# A nanobody against a BadM/Rrf2 regulator, swap by swap

The target is a transcriptional regulator of the BadM/Rrf2 family from Sphingomonadales. The site on it spans helices rich in small side chains, neighbouring strands and loops, and a cluster of acidic residues.

Target sequence: MRLSNLTDYAVVVLRQVVHHGAGAKCLTTLTMAEKTGLPLPTVQKLMGRLAAAHLLTSLRGMGGGFTLARPAEEITLADVVEAIEGPIAMSSCDNKESLCKFSAECGMRPRWPEVNRTVKNALESISLKSLAGAS

Starting nanobody (VHH): EVQLAESGGGLVEPGGSLRLSCAASGRPVDSFGSGWGRQAPGKQRELVATITVYGRTHYVDSVKGRFTISRDNAKNTVYLQMNSLKPEDTAVYYCNAGFLDRSGYIEDSWGQGTQVTVSS

Predicted structure:
């Protein structure tokens, strides 16, 4: 499995949200682009996907500000990966919409659900708080 | 840009079940993150169940295993199946939509709410 650059950028954005100080102005799409150095269109795309995944929410009364939708310790790397990449799957054999090209001779067909579950569980074990808060 | 209308609330005995519906209009239900929040008297609204555009779900611990969020794209509707209801589930339940609007702001839209009362 290979994560896109957009997933890496999503982690960067979310780390900025976690580290946003109480004394700063509210965090907006424009200030996020300034803080991260990412192009504004890229930040807007990330924000849209993160909002649609309920990882970010609007900050009431803050004029376009946003914050985490739930505590960083309740957000996992699996949440972030699936917000950006879609459902986690190591092989198309686990996806009911696709035919496995190796189905006739592949010894891995009965093992792909277990492999996918193991990968998902590993990603579920890594919190956003852990990713952001390495001391 | 999205309008949300909740229905299905009512009075139910402890241990009972209800199914809430949220009819969405203005945007396809598979283009935004859907959720259900609730607000009990004297408490802040809390988001208790969410479903992403990809179908990934999240539940707060107090409802995990009892509530199920789902989505019907053909009807543009989000559901909350509530089983094994407890008196502490009594609240106004609100449908929620999360997305980025055309101006680049995160939109967090809520419906008008439907009352759920769990009482003997």

The structures here are computed, and every effect on binding comes from calculation rather than experiment. Numbering runs sequentially along each chain and follows no antibody scheme. Every swap is made in the nanobody, whose binding loops are CDR1, CDR2 and CDR3, and each variant is compared with the baseline, the best design so far.

## CDR3 and the target's strands

What happens with F99L/L100Y/Y105D, all in CDR3? In the starting design, F99 only grazes the target's A51, L100 rests against its Q44 and G48, and Y105 lies on its G64. The predicted effect is strongly negative, and no reliable binding pose emerges. Two rings are lost while a new ring and a charge arrive, so no single swap can take the blame.

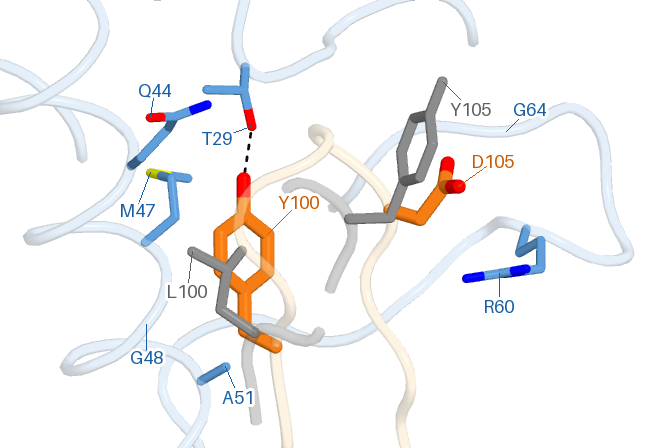
L100Y and Y105D, with old side chains in gray, new ones in orange, and target residues including Q44, G48 and G64 in blue. In every panel, a dashed line is a polar contact in that particular model; the description keeps to bonds found in a majority of the models.

Does charge matter at position 108? D108N turns an aspartate that hydrogen-bonds to the target's T57 into its neutral amide. The modelled interaction gets stronger, and this variant becomes the baseline. N108 keeps that bond, sits against T57, and also bonds to the target's S58, including its backbone. An amide can donate hydrogen bonds as well as accept them, which probably suits the hydroxyls and backbone groups of this strand.

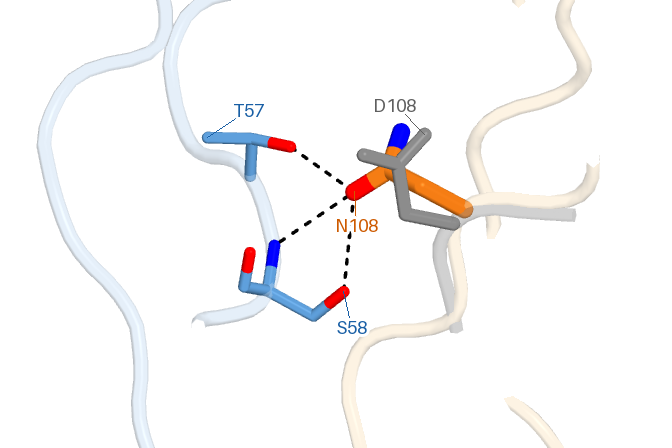
D108N beside target T57 and S58.

How does a nonpolar side chain of similar size fare there? N108L replaces the amide that bonds to the target's T57 and S58. The modelled interaction gets much weaker, so N108 stays. The nanobody can no longer be placed with confidence, plausibly because leucine mimics the shape of asparagine but offers no side-chain hydrogen bonds.

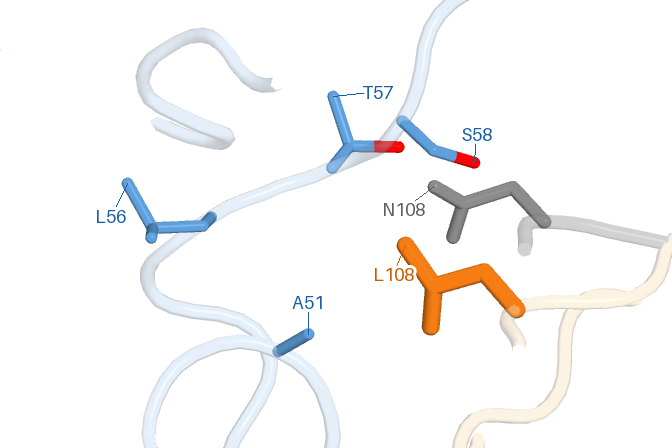
N108L with target A51, L56, T57 and S58.

## Side chains of CDR1 and CDR3

How much does a residue with little direct contact matter? F32L, in CDR1, replaces a ring that merely brushes the target's A52. The predicted effect is large and negative, leaving no trustworthy pose. Target contacts do not explain this; the ring may help shape the nanobody's own loop.

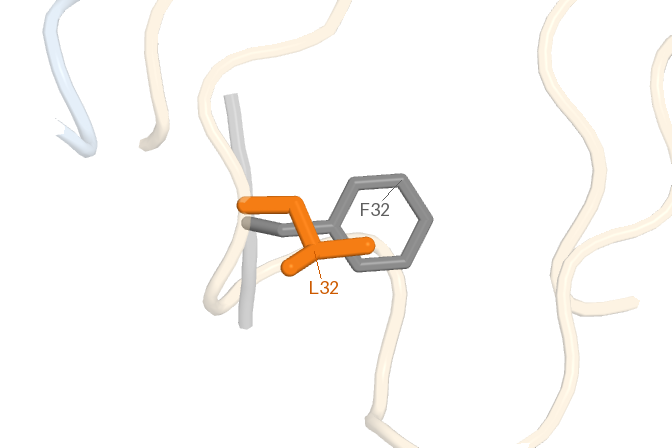
F32L, with no target residue near enough to be drawn.

What about a polar ring at position 106? I106H replaces an isoleucine nestled among the target's M47, A51, L56, T57, S58 and F66. The modelled interaction weakens sharply, and the pose becomes uncertain. This patch between helix and strands is largely nonpolar, so a flat, polar histidine probably fits it poorly and pays a price for shedding water.

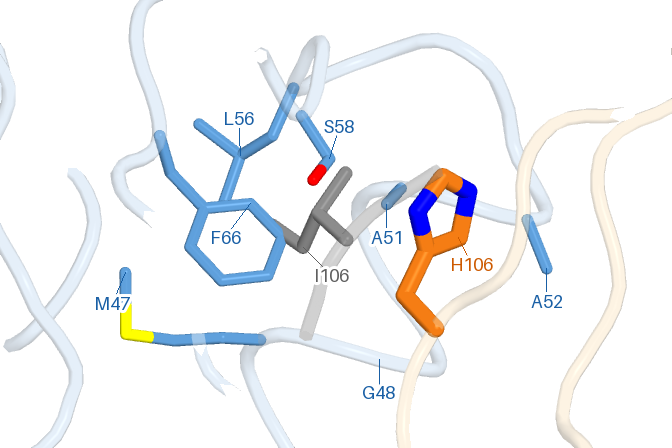
I106H among target residues including M47, A51, L56 and F66.

Can a hydroxyl do the work of an amide? N108T puts threonine where asparagine bonds to the target's T57 and S58. The predicted effect is strongly negative, with no dependable pose. Polarity alone seems insufficient: threonine is shorter and branches next to the backbone, so it may miss partners that aspartate and asparagine can reach.

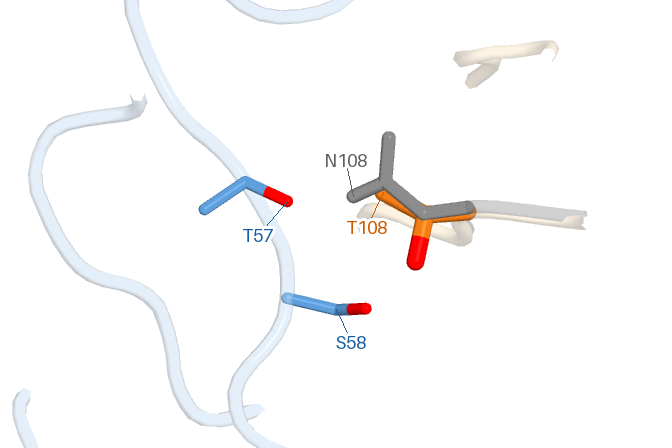
N108T laid onto the earlier design's pose, beside target T57 and S58.

What does a compact, branched residue do in CDR1? F32V replaces the phenylalanine that skims the target's A52. The modelled interaction is far weaker, and the complex has no convincing arrangement. Taken with the leucine result, this suggests that being hydrophobic is not enough here, and that the loop may rely on the ring's bulk or shape.

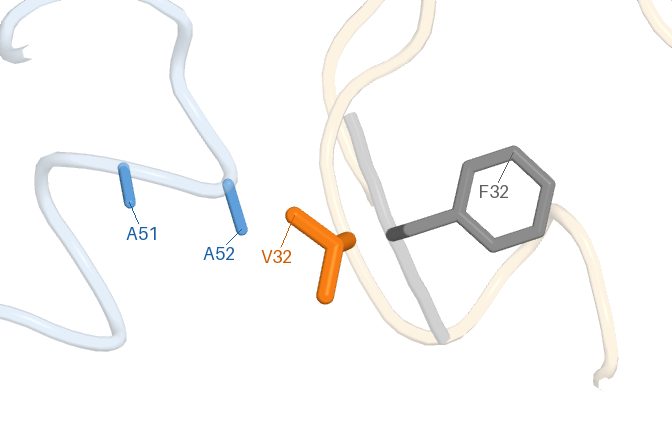
F32V laid onto the earlier design's pose, near target A51 and A52.

How does the target's helix respond to a larger partner? L100F puts a ring in place of the leucine that leans on the target's Q44 and G48. The predicted effect is heavily negative, and no reliable pose remains. Glycine lets a neighbour come close to the helix, and leucine may fit that shallow space better than a rigid ring. The earlier variant containing L100Y agrees, though its other swaps cloud the comparison.

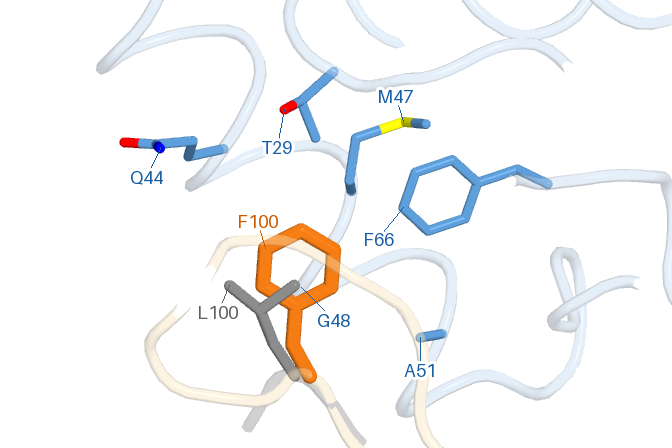
L100F with target residues including Q44, M47 and G48.

And proline within CDR3? Y105P replaces a tyrosine that, in this baseline, covers the target's G63 and G64. The modelled interaction gets much weaker, with the nanobody's placement unresolved. Proline removes a broad surface suited to lying on glycines and also restricts the loop's backbone; either could be responsible.

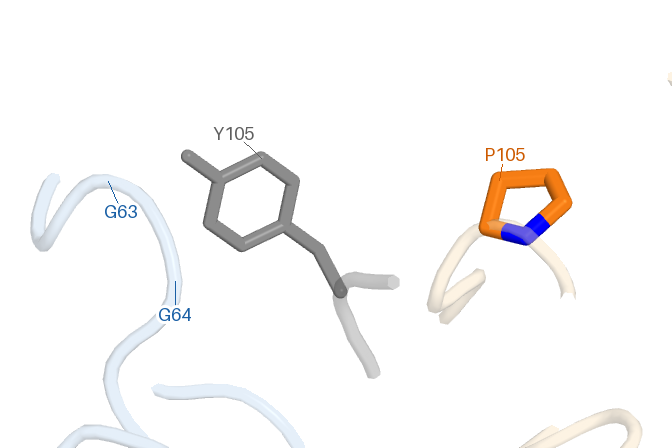
Y105P laid onto the earlier design's pose, by target G63 and G64.

## The acidic cluster and backbone contacts

What follows when CDR2 and CDR3 change together, in R56L/F99L/N108H? R56 lies against the target's A78, D79 and E82 and forms salt bridges with its D79, E82 and E124, although the like charge of its K120 is close. F99 grazes target A51, and N108 bonds to target T57 and S58. The predicted effect is strongly negative, without a credible pose. Losing a positive charge beside an acidic cluster is a plausible cause, but the other swaps could matter as much.

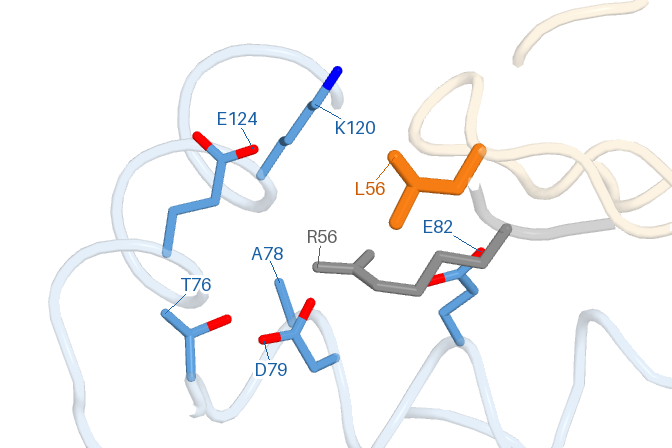
R56L with target residues including D79, E82, K120 and E124.

If a contact runs through the backbone, is the side chain free to vary? S34W enlarges a CDR1 serine whose backbone hydrogen-bonds to the target's H54. The modelled interaction weakens greatly, and the pose cannot be trusted. Tryptophan has the same backbone groups, but its bulk probably crowds the surroundings that hold them in position.

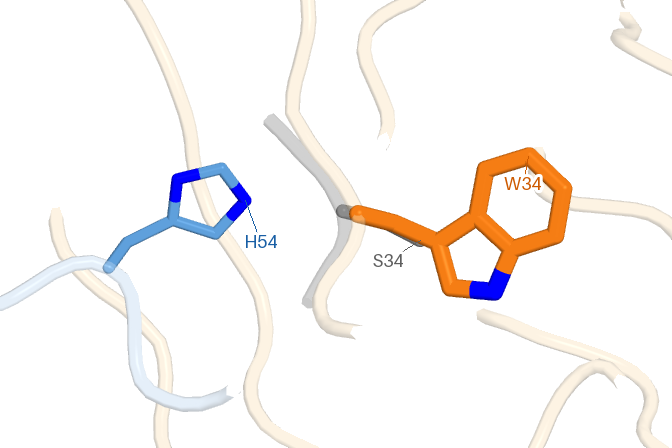
S34W next to target H54.

What comes of giving a glycine a side chain? G104S alters a CDR3 residue that only just reaches the target's T29. The predicted effect is neutral, and the baseline keeps G104. The serine bonds through its backbone to T29, and both touches and hydrogen-bonds to the target's Q44. New contacts need not bring a net gain; here they may be offset by the loss of glycine's backbone freedom.

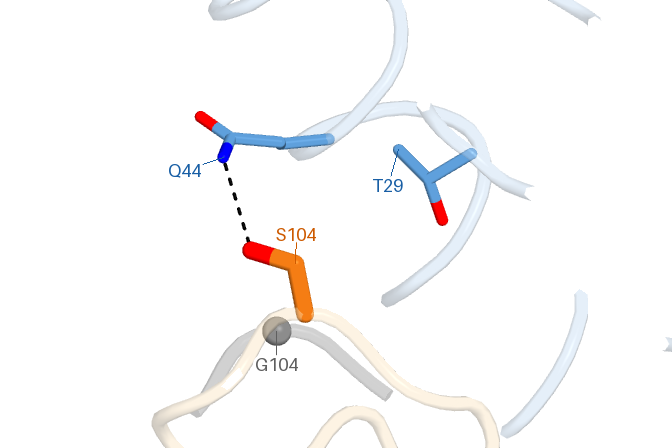
G104S with target T29 and Q44.

## CDR2 against helix and loops

How much difference can a methyl group make? T52S trims one from the threonine resting on the target's A53. The predicted effect is positive, and S52 joins N108 in the baseline. Serine still touches A53, and the new contacts appear elsewhere: the nanobody's N96 hydrogen-bonds to target H54, its L100 reaches target T29, and its G104 bonds to T29 backbone to backbone. The smaller residue may let the whole nanobody settle a little differently.

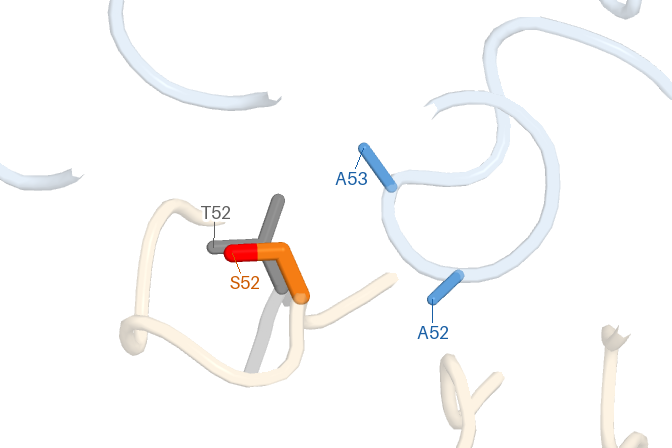
T52S beside target A52 and A53.

Would a long, charged side chain suit position 54? Y54R replaces a tyrosine lying across the target's G86 and P87. The modelled interaction gets far weaker, and no clear pose is found. Aromatic rings often stack well on proline and on the exposed backbone of glycine, so flexible arginine is probably a poorer cover for this loop.

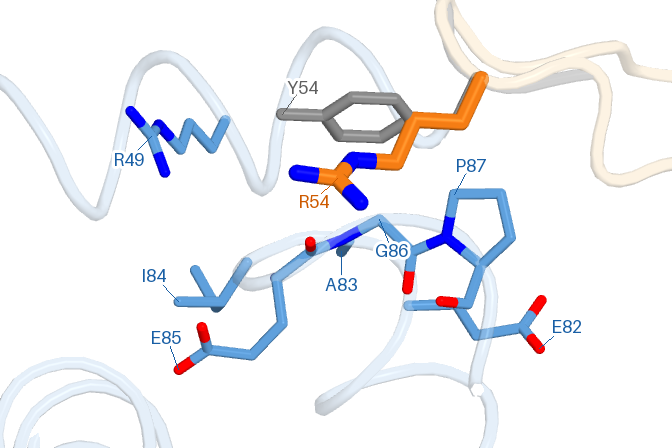
Y54R laid onto the earlier design's pose, with target residues including E85, G86 and P87.

What if the neighbour of a target histidine becomes more hydrophobic? T50I changes the threonine that sits against the target's H54. The predicted effect is large and negative. Isoleucine still touches H54, so the contacts do not explain the result. The extra bulk or the missing hydroxyl may be to blame.

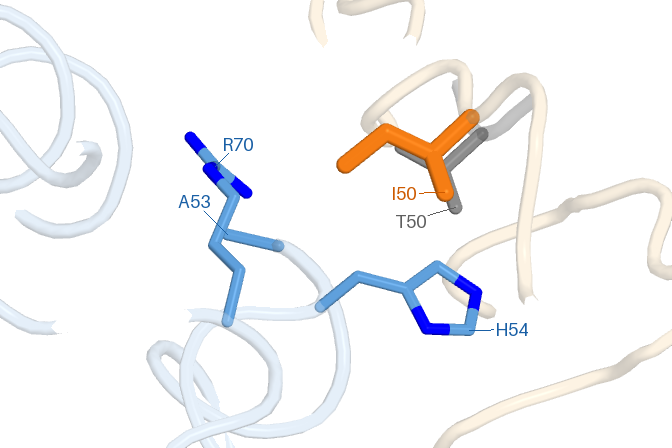
T50I with target A53, H54 and R70.

## CDR1 and the base of CDR3

What do the small polar swaps S31D/G98S/S103N do together? Neither S31 nor S103 has a steady target contact, while G98 lightly touches the target's A51, A52 and H54. The modelled interaction gets stronger, and all three swaps enter the baseline. S98 hydrogen-bonds to the backbone of A51 and rests on H54, whereas D31 and N103 find no steady partner. The nanobody's L100 and Y105 lose touch with target T29 and T28, respectively, and the backbone of its G104 still bonds to T29, though no longer to that residue's backbone. S98 is the likeliest contributor, but no variant isolates it.

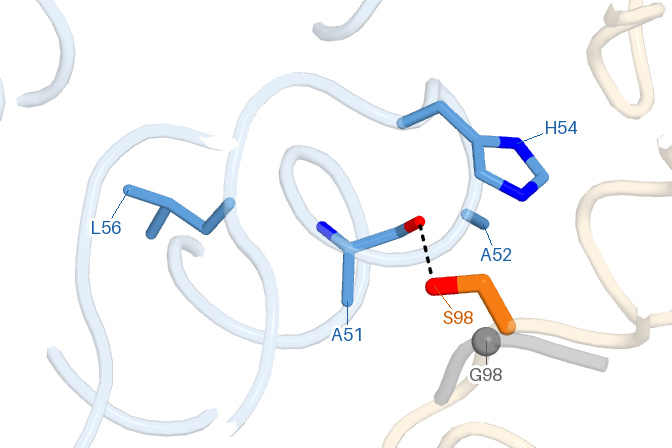
G98S with target A51, A52, H54 and L56.

How does this region take larger side chains, as in F32W/S98R/F99W? F32 and F99 only brush the target's A52 and A51, respectively, while S98 bonds to the backbone of A51 and touches target H54. The predicted effect is negative, and the baseline stands. Both tryptophans remain marginal contacts. R98 lies against the target's A51, H54 and T57 and bonds to the backbone of its L56. Elsewhere, the nanobody's Y54 gains target A83 and its L100 gains target M47, but its I106 loses M47 and its N108 loses hydrogen bonds to target T57 and S58. The added bulk may displace more valuable contacts, though the swaps cannot be judged separately.

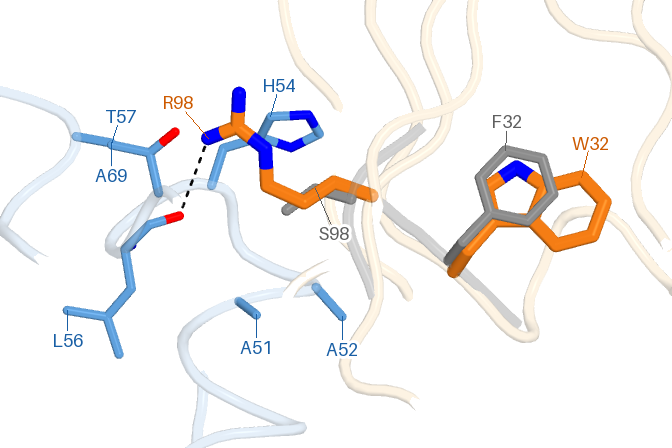
S98R and F32W with target residues including A51, H54, L56 and T57.

## What this target wants from a binder

The best design carries S31D/T52S/G98S/S103N/D108N. Its modelled interaction is far stronger than that of the starting nanobody, and its interface is predicted with moderate confidence.

Final sequence: EVQLAESGGGLVEPGGSLRLSCAASGRPVDDFGSGWGRQAPGKQRELVATISVYGRTHYVDSVKGRFTISRDNAKNTVYLQMNSLKPEDTAVYYCNASFLDRNGYIENSWGQGTQVTVSS

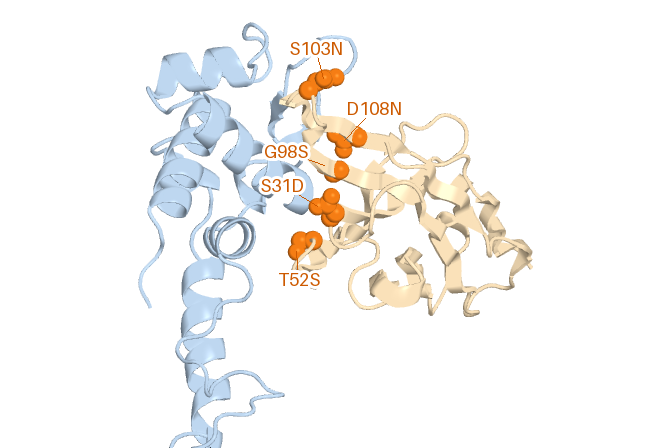
The whole final complex, with the target in pale blue, the nanobody in pale orange, and side chains that differ from the start as orange spheres.

In CDR3, the predictions favor aliphatic side chains of the existing size: I106 on the nonpolar patch around target M47, L56 and F66, and L100 against target Q44 and G48. They favor an amide at 108 for target T57 and S58. Tyrosines at 105 and, in CDR2, 54 suit the target's loops at G64 and at G86 and P87.

Along the target's stretch from A51 to H54, small residues are favored. The nanobody's G33 bonds backbone to backbone with A52, its S52 meets A53, and its T50, N96 and S98 gather around H54. Nanobody R56 complements the acidic cluster and H58 bonds to target R70, although S98 and R56 are never varied alone, and G33, H58 and N96 not at all.

The predictions argue against extra bulk at 34, 50 or 100, histidine at 106, arginine at 54, proline at 105, and leucine or threonine at 108. They also favor keeping the ring of F32 over a smaller aliphatic side chain, however little of the target it touches.